The target is a DUF7661 domain-containing protein from Nitrospirota. Its site is a helical stretch of hydrophobic and acidic residues, together with the preceding loop.

Target sequence: MSDLKAESLSFDVFGRMMQAKRIDGRWQLFLVGAEGKKRPVPDVSVPPHLSAEELLTFLDDLYHEFASPSHPSVRRC

Starting nanobody: EVQLVESGGGLVQPGGSLRLSCTTSTSISRIFRVGWYRQAPGKQRELVASILRSGRINYADSMKGRFTISRDNARNTVFLEMNNLTTEDTAVYYCNAIRIRPGRRVDDYWGQGTQVTVSS

Structure prediction before any mutation:
Amino acid sequence: MSDLKAESLSFDVFGRMMQAKRIDGRWQLFLVGAEGKKRPVPDVSVPPHLSAEELLTFLDDLYHEFASPSHPSVRRC
Amino acid sequence: EVQLVESGGGLVQPGGSLRLSCTTSTSISRIFRVGWYRQAPGKQRELVASILRSGRINYADSMKGRFTISRDNARNTVFLEMNNLTTEDTAVYYCNAIRIRPGRRVDDYWGQGTQVTVSS
């Protein structure tokens, strides 16, 4: 049963659009730029056993230095 | 570097109770998530329960109502209270800690495991 559909989740990370994809049992993060172009985020290791529900809080904690009054928290899109 | 030490495992009869402890070498208040996992022979490691730094708790559906996770910041310890145990709960129980450090560095630590055996 290795042919699971790729799970893909979108987040507004303090004003930056990000996508997390489940690829081969691992989470991979992407920045989503203008016109929807995705760039991998290679310098962050997302623990593979985090659930999709836990990703929201994980990203909020990981990127919290970018919080602002206009973007106080990470949101799921 | 964070070290995790599990304790409290052992042999118990069906219907019995155990309390597992996971003690961390750093302040538990600095750890993003502590989780208890278990692995029975021939099975994949599965989540039992987790607690986030915020205090948010999650339980696997099969453990709901029988197991309780809690945290004692003063003792740098996360507990798993296991009640009404059955033979299907026999497994090695592992503590997992995820720490998010400055510079977006993510560390993922596992303990050595503690054996729980439920046998009549």
């Amino acid at each position: 049963m290795s042919d699971l559909k790729a799970e893909s989740l979108s987040f507004d990370v303090f004003g930056r659009m990000m996508q997390a994809k489940r690829i081969d049992g691992r989470w991979q993060l992407f920045l989503v730029g203008a016109e929807g172009k995705k760039r991998p985020v290679p310098d962050v290791s997302v623990p593979p056993h985090l659930s999709a529900e836990e990703l929201l809080t994980f990203l909020d904690d990981l990127y919290h230095e970018f919080a602002s009054p206009s973007h106080p928290s990470v949101r799921r899109c | 570097e964070v070290q995790l030490v599990e304790s409290g495992g052992g042999l118990v009869q069906p219907g019995g109770s155990l309390r597992l402890s996971c003690t961390t070498s750093t302040s538990i208040s600095r750890i993003f998530r502590v989780g208890w996992y278990r692995q029975a022979p021939g099975k994949q490691r599965e989540l039992v329960a987790s607690i986030l730094r915020s205090g948010r708790i999650n339980y696997a559906d099969s453990m709901k109502g029988r197991f309780t996770i809690s945290r004692d910041n003063a003792r740098n310890t996360v507990f798993l209270e296991m009640n009404n145990l059955t033979t299907e709960d026999t497994a090695v129980y592992y503590c997992n800690a995820i720490r998010i450090r400055p510079g977006r560095r993510v560390d993922d630590y596992w303990g050595q495991g503690t054996q729980v055996t439920v046998s009549s």

All structures and outcomes here are computed, and none reflects a measured affinity. Numbering is sequential along each chain, with no antibody scheme. Each mutant is compared with the parent, the best design so far.

The first mutant carries I31->L in CDR1 and S54->D in CDR2, and predicted affinity is essentially unchanged. Neither original residue holds a steady contact, and the new aspartate only grazes target T57. The starting design remains the parent.

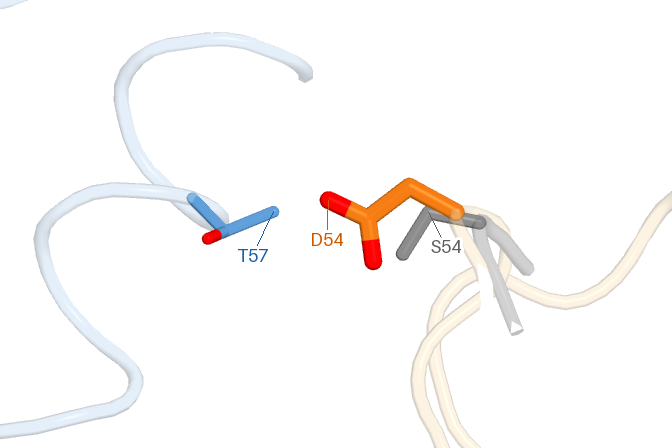
S54->D beside target T57, with the old side chain gray, the new one orange and target residues blue. Here and below, any dashes link polar atoms that lie close in one sampled model; the description keeps to bonds found in a majority of the models.

L52->T in CDR2 with I100->N in CDR3 underperforms badly in silico. In the parent, L52 rests on target T57 and I100 on target F58, D61 and L62. The mutant cannot be placed reliably, perhaps because both changes remove hydrophobic surface.

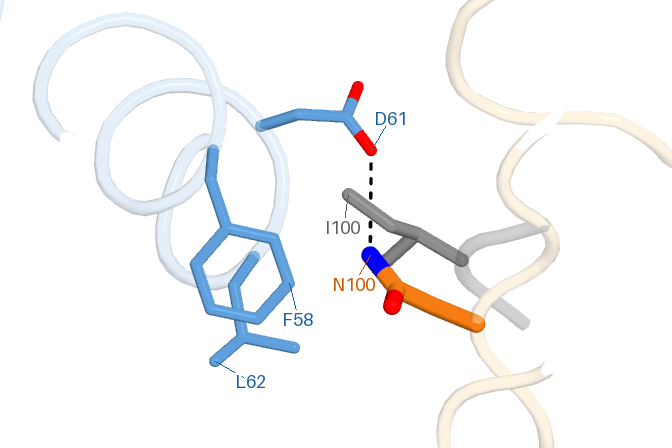
I100->N with target F58, D61 and L62.

With S50->W and L52->F, the modelled interface deteriorates sharply. Binder S50 normally hydrogen-bonds to target E54, while binder L52 meets target T57. No dependable pose emerges, and two large rings may crowd this part of the helix.

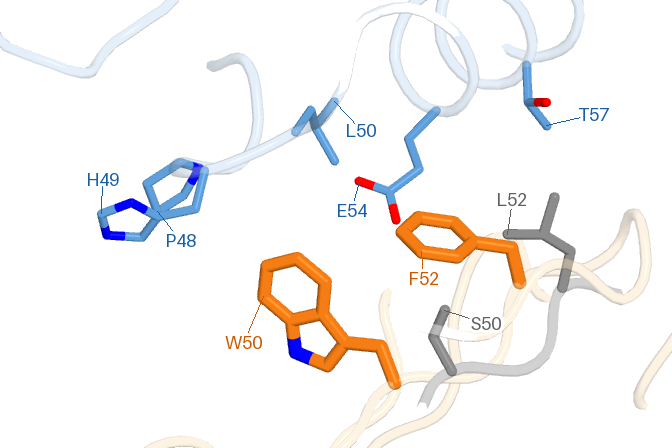
S50->W and L52->F near target H49, L50, E54 and T57.

Combining R33->M and R104->Y is predicted to weaken binding greatly. The parent's arginines form salt bridges with target E54 and E65, respectively, which neither replacement can make. The mutant's placement is uncertain, so lost charge pairing is only a possible cause.

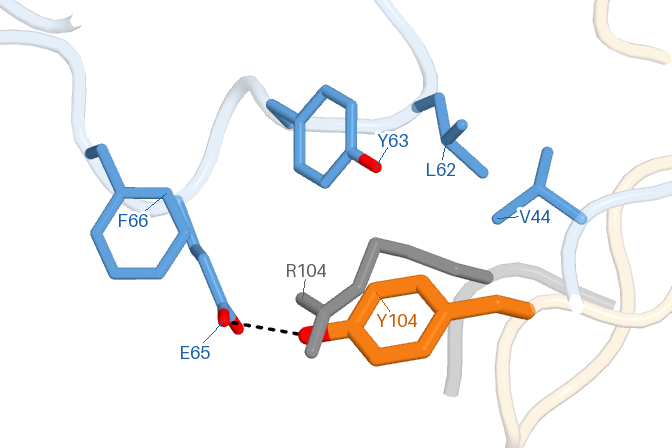
R104->Y among target L62, Y63, E65 and F66.

For F32->T with R104->L, predicted affinity is much lower. Binder F32 covers target T57, F58 and D61, whereas threonine just brushes target L62. In a shifted pose, binder L104 lacks the salt bridge and lies against target V13, R16, L31, Y63 and F66. Binder L52 and W110 also lose packing, and the leucine's new contacts apparently do not compensate.

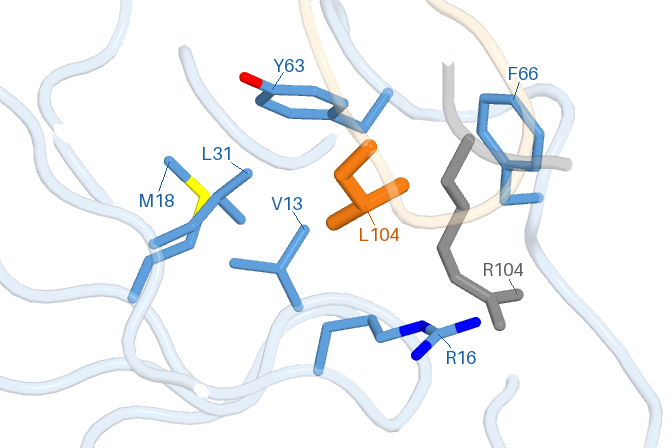
R104->L near target V13, R16, L31, Y63 and F66, with the old binder laid onto the new pose.

S54->N with N58->Y outperforms the parent in silico. Neither CDR2 position had a steady contact. Now binder Y58 lies against target E53 and E54, binder N54 grazes target T57, and binder L52 reaches target E54. The ring's added surface is a plausible reason, though neither change is tested alone. This mutant becomes the parent.

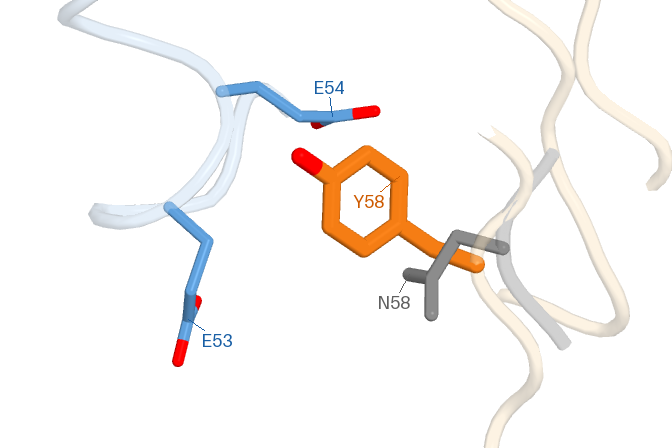
N58->Y beside target E53 and E54.

F32->V and I100->F together make the modelled interface deteriorate severely. Both original side chains touch target F58 and D61, and the mutant finds no reliable pose. Enlarging one apparently cannot offset shrinking the other.

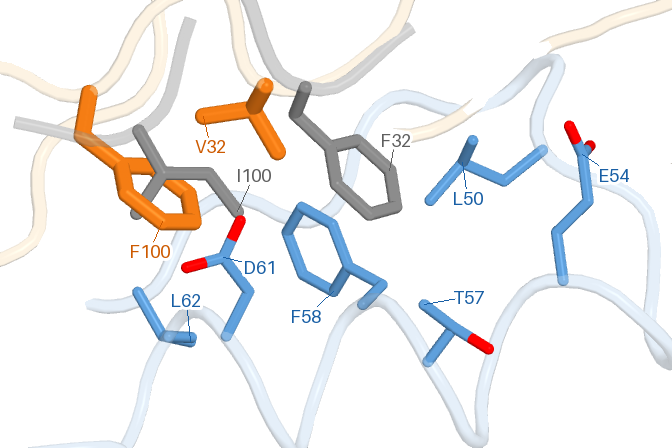
F32->V and I100->F around target T57, F58, D61 and L62.

After I98->D and V106->F, predicted affinity is far lower. In the parent, I98 sits on target P47, H49 and L50, and V106 on target P47 and F58. The new pose is unresolved, but burying a carboxylate or fitting a large ring here could be costly.

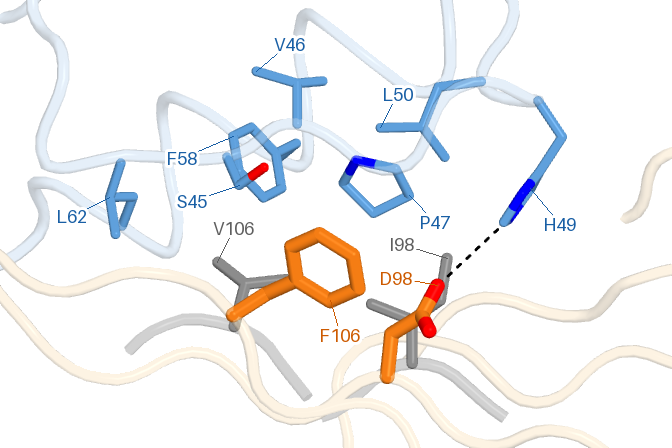
I98->D and V106->F near target P47, H49, L50 and F58.

The pair R33->K and I98->L underperforms in silico. Lysine keeps the salt bridge to target E54 but loses target L50, and leucine retains only target P47. Binder N54 gains a hydrogen bond to target T57, yet thinner packing on the loop seems to matter more.

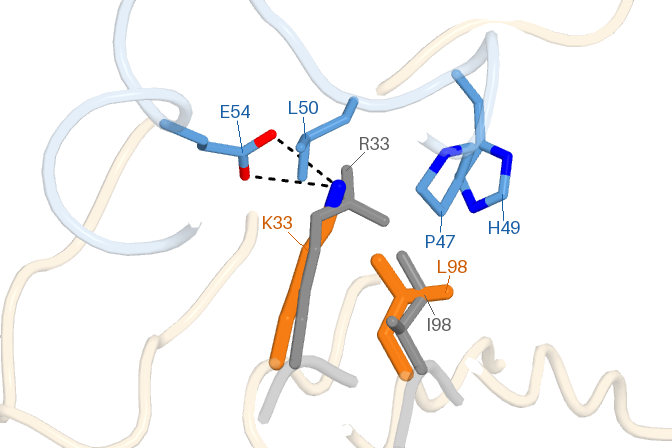
R33->K and I98->L with target P47, H49, L50 and E54.

R33->Y with R104->H is predicted to strengthen binding. The pose shifts, and binder position 33 trades its salt bridge for target P47 and P48, whose proline rings suit an aromatic partner. Binder H104 keeps target L62 and Y63, adds F66 and hydrogen-bonds to E65. Binder F32 moves from target T57 and D61 to P47 and L50, while framework Y37 leaves target H49. Closer fit to the loop's nonpolar surface may explain the gain. Both changes are carried forward.

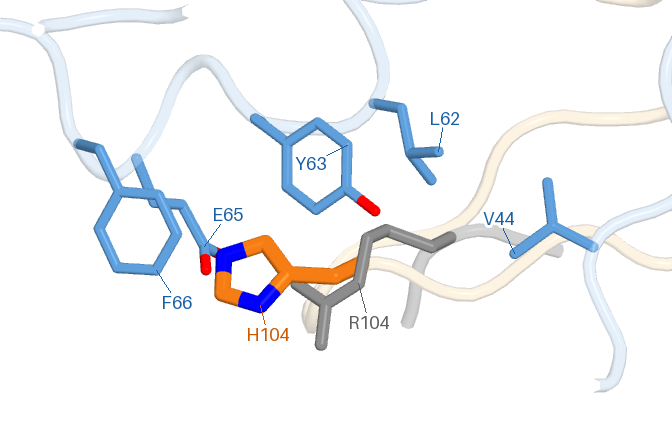
R104->H among target L62, Y63, E65 and F66.

With L52->K and R56->Y, the mutant underperforms by a wide margin in silico. Lysine abandons target L50 and E54 for T57. Binder R56 had a salt bridge to target E54 and a hydrogen bond to the target H49 backbone, but tyrosine holds no steady contact. The pose shifts, taking binder F32 and Y33 off target P47.

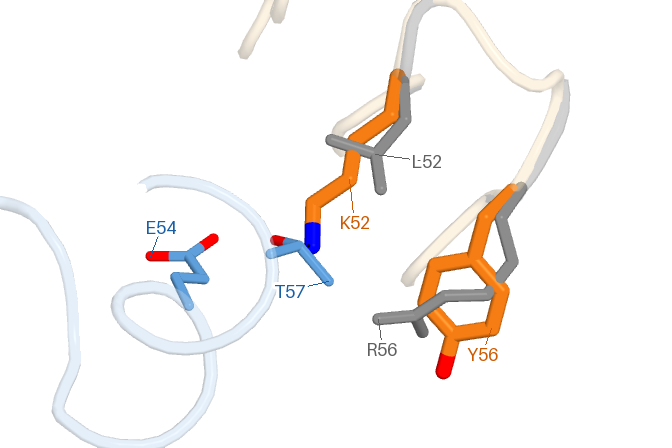
L52->K and R56->Y near target E54 and T57, with the old binder laid onto the new pose.

F32->Y plus L52->H gives much lower predicted affinity. Tyrosine gains a hydrogen bond to the target F58 backbone but loses target L50, while histidine keeps L50 and loses target E54. Binder G103 and V106 also shed contacts. More polar groups may be poorly suited to this patch.

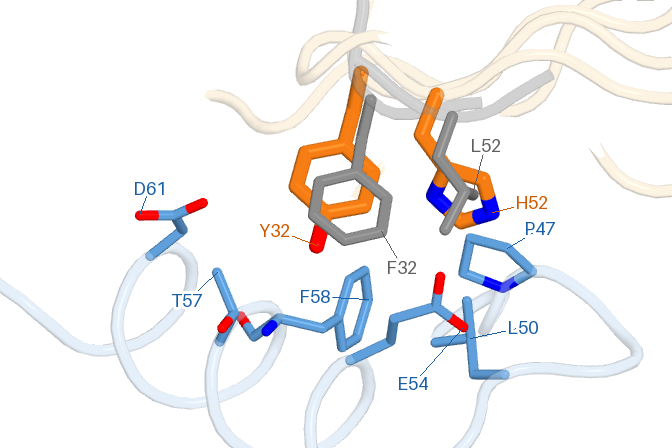
F32->Y and L52->H around target P47, L50, E54 and F58.

When F32->S accompanies Y58->I, the modelled interface deteriorates drastically. The parent's F32 spans target P47, L50 and F58, and its Y58 now rests on target H49. No trustworthy pose remains without these rings, and serine is probably too small and polar to replace phenylalanine.

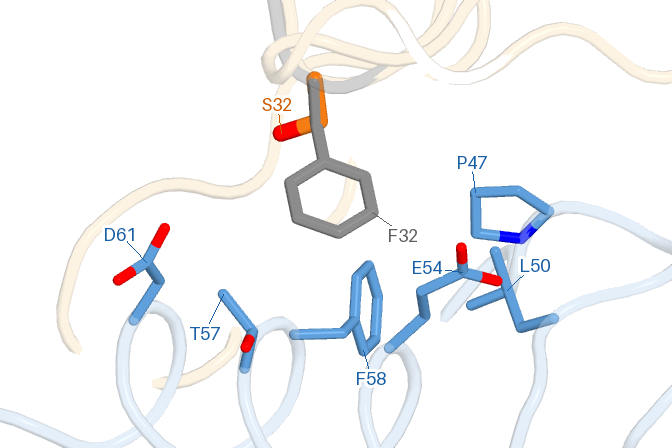
F32->S near target P47, L50 and F58, with the mutant laid onto the parent's pose.

Y33->N with I100->L is predicted to weaken binding severely. The changes remove the ring lying on target P47 and P48 and alter the branching over target F58, D61 and L62. With the mutant's position uncertain, contacts cannot show which matters more.

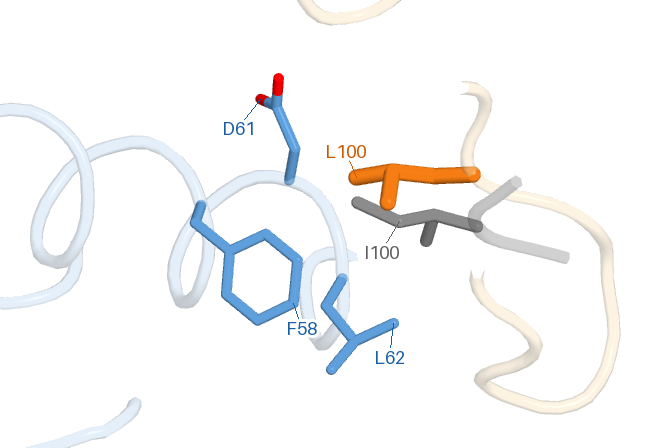
I100->L with target F58, D61 and L62.

Y58->T combined with H104->G underperforms heavily in silico. Threonine leaves target H49 and only skims E54. Glycine, having no side chain, reduces histidine's contacts with target L62, Y63, E65 and F66 to a light touch on L62. The pose shifts, and binder F32 and Y33 again leave target P47.

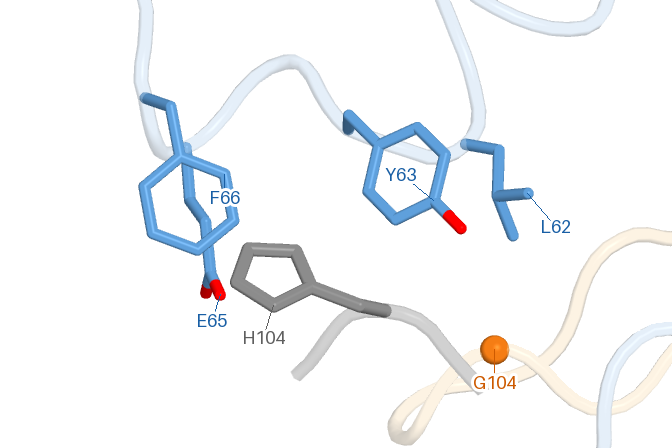
H104->G with target L62, Y63, E65 and F66.

With I100->P and G103->N, the modelled interface improves. Proline keeps isoleucine's contacts with target F58, D61 and L62. Binder N103 only brushes target L62 and E65, where glycine's backbone hydrogen-bonded to E65. Elsewhere, binder P102, F32 and N54 gain target H64, T57 and E54, respectively, while binder V106 leaves target F58. The pair may stiffen CDR3 in a suitable shape, and both changes enter the parent.

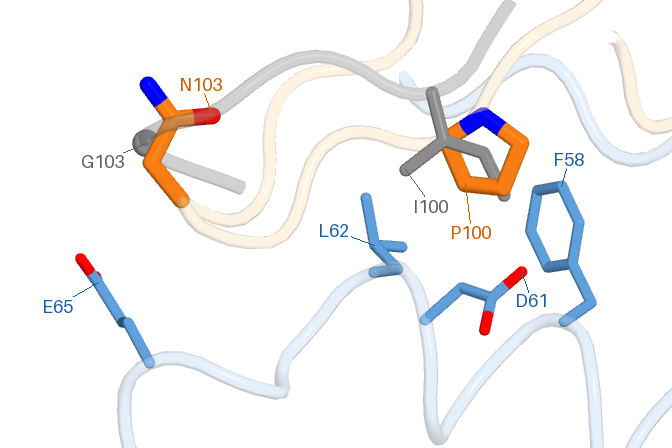
I100->P and G103->N beside target F58, D61, L62 and E65.

H104->R with D108->E leaves predicted affinity about level. Arginine keeps the backbone hydrogen bond to target L62 and forms a salt bridge with target E65, but nearby target R16 may repel it. Glutamate contacts target S45 just as aspartate does, and binder N54 loses its hydrogen bond. Neither change is kept.

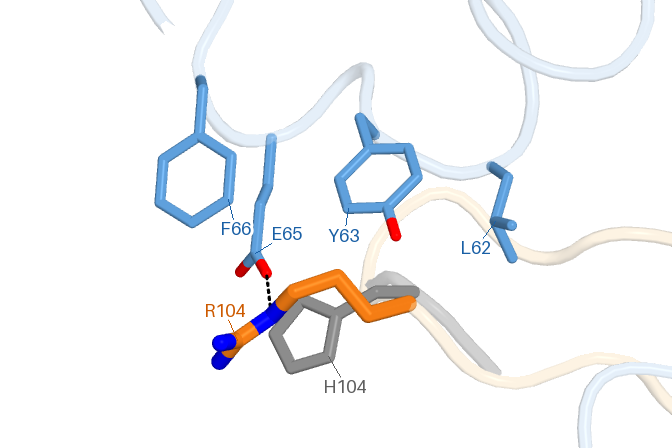
H104->R among target L62, Y63, E65 and F66.

The best design carries R33->Y, S54->N, N58->Y, I100->P, G103->N and R104->H. Its interface is confidently modelled, and its predicted affinity is far higher than the starting design's.

Final sequence: EVQLVESGGGLVQPGGSLRLSCTTSTSISRIFYVGWYRQAPGKQRELVASILRNGRIYYADSMKGRFTISRDNARNTVFLEMNNLTTEDTAVYYCNAIRPRPNHRVDDYWGQGTQVTVSS

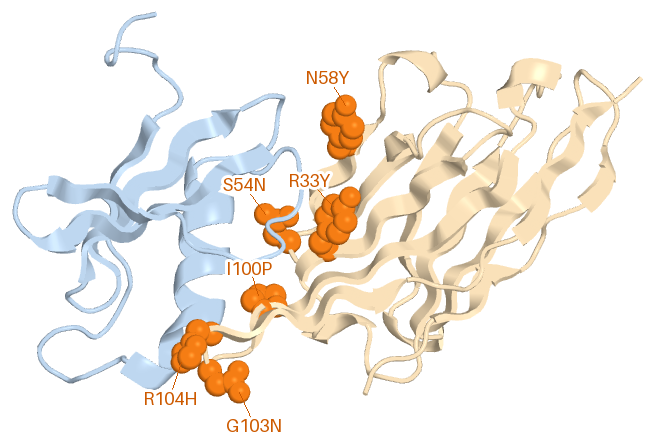
The final complex, with the target pale blue, the binder pale orange and side chains that differ from the start as orange spheres.

The predictions favor a binder that covers the target's nonpolar center closely: phenylalanine at 32 across target P47, L50 and F58, tyrosine at 33 on target P47 and P48, aliphatic residues at 52 and 98 on target L50 and P47, and proline at 100, alongside N103, against the helix. Around this center they favor polar partners. Binder R53 pairs with target D61, binder N54 and R56 engage target E54, binder Y58 hydrogen-bonds to target H49, and an acidic residue at 108 meets target S45. Histidine or arginine at binder 104 can bond to target E65 while lying against Y63 and F66.

The predictions disfavor mutants that shrink binder F32 or add polarity to it, replace L52, put charge or bulk at 98 and 106, or strip the side chain from 104. Every mutant carries two changes, so these preferences for individual positions remain inferences.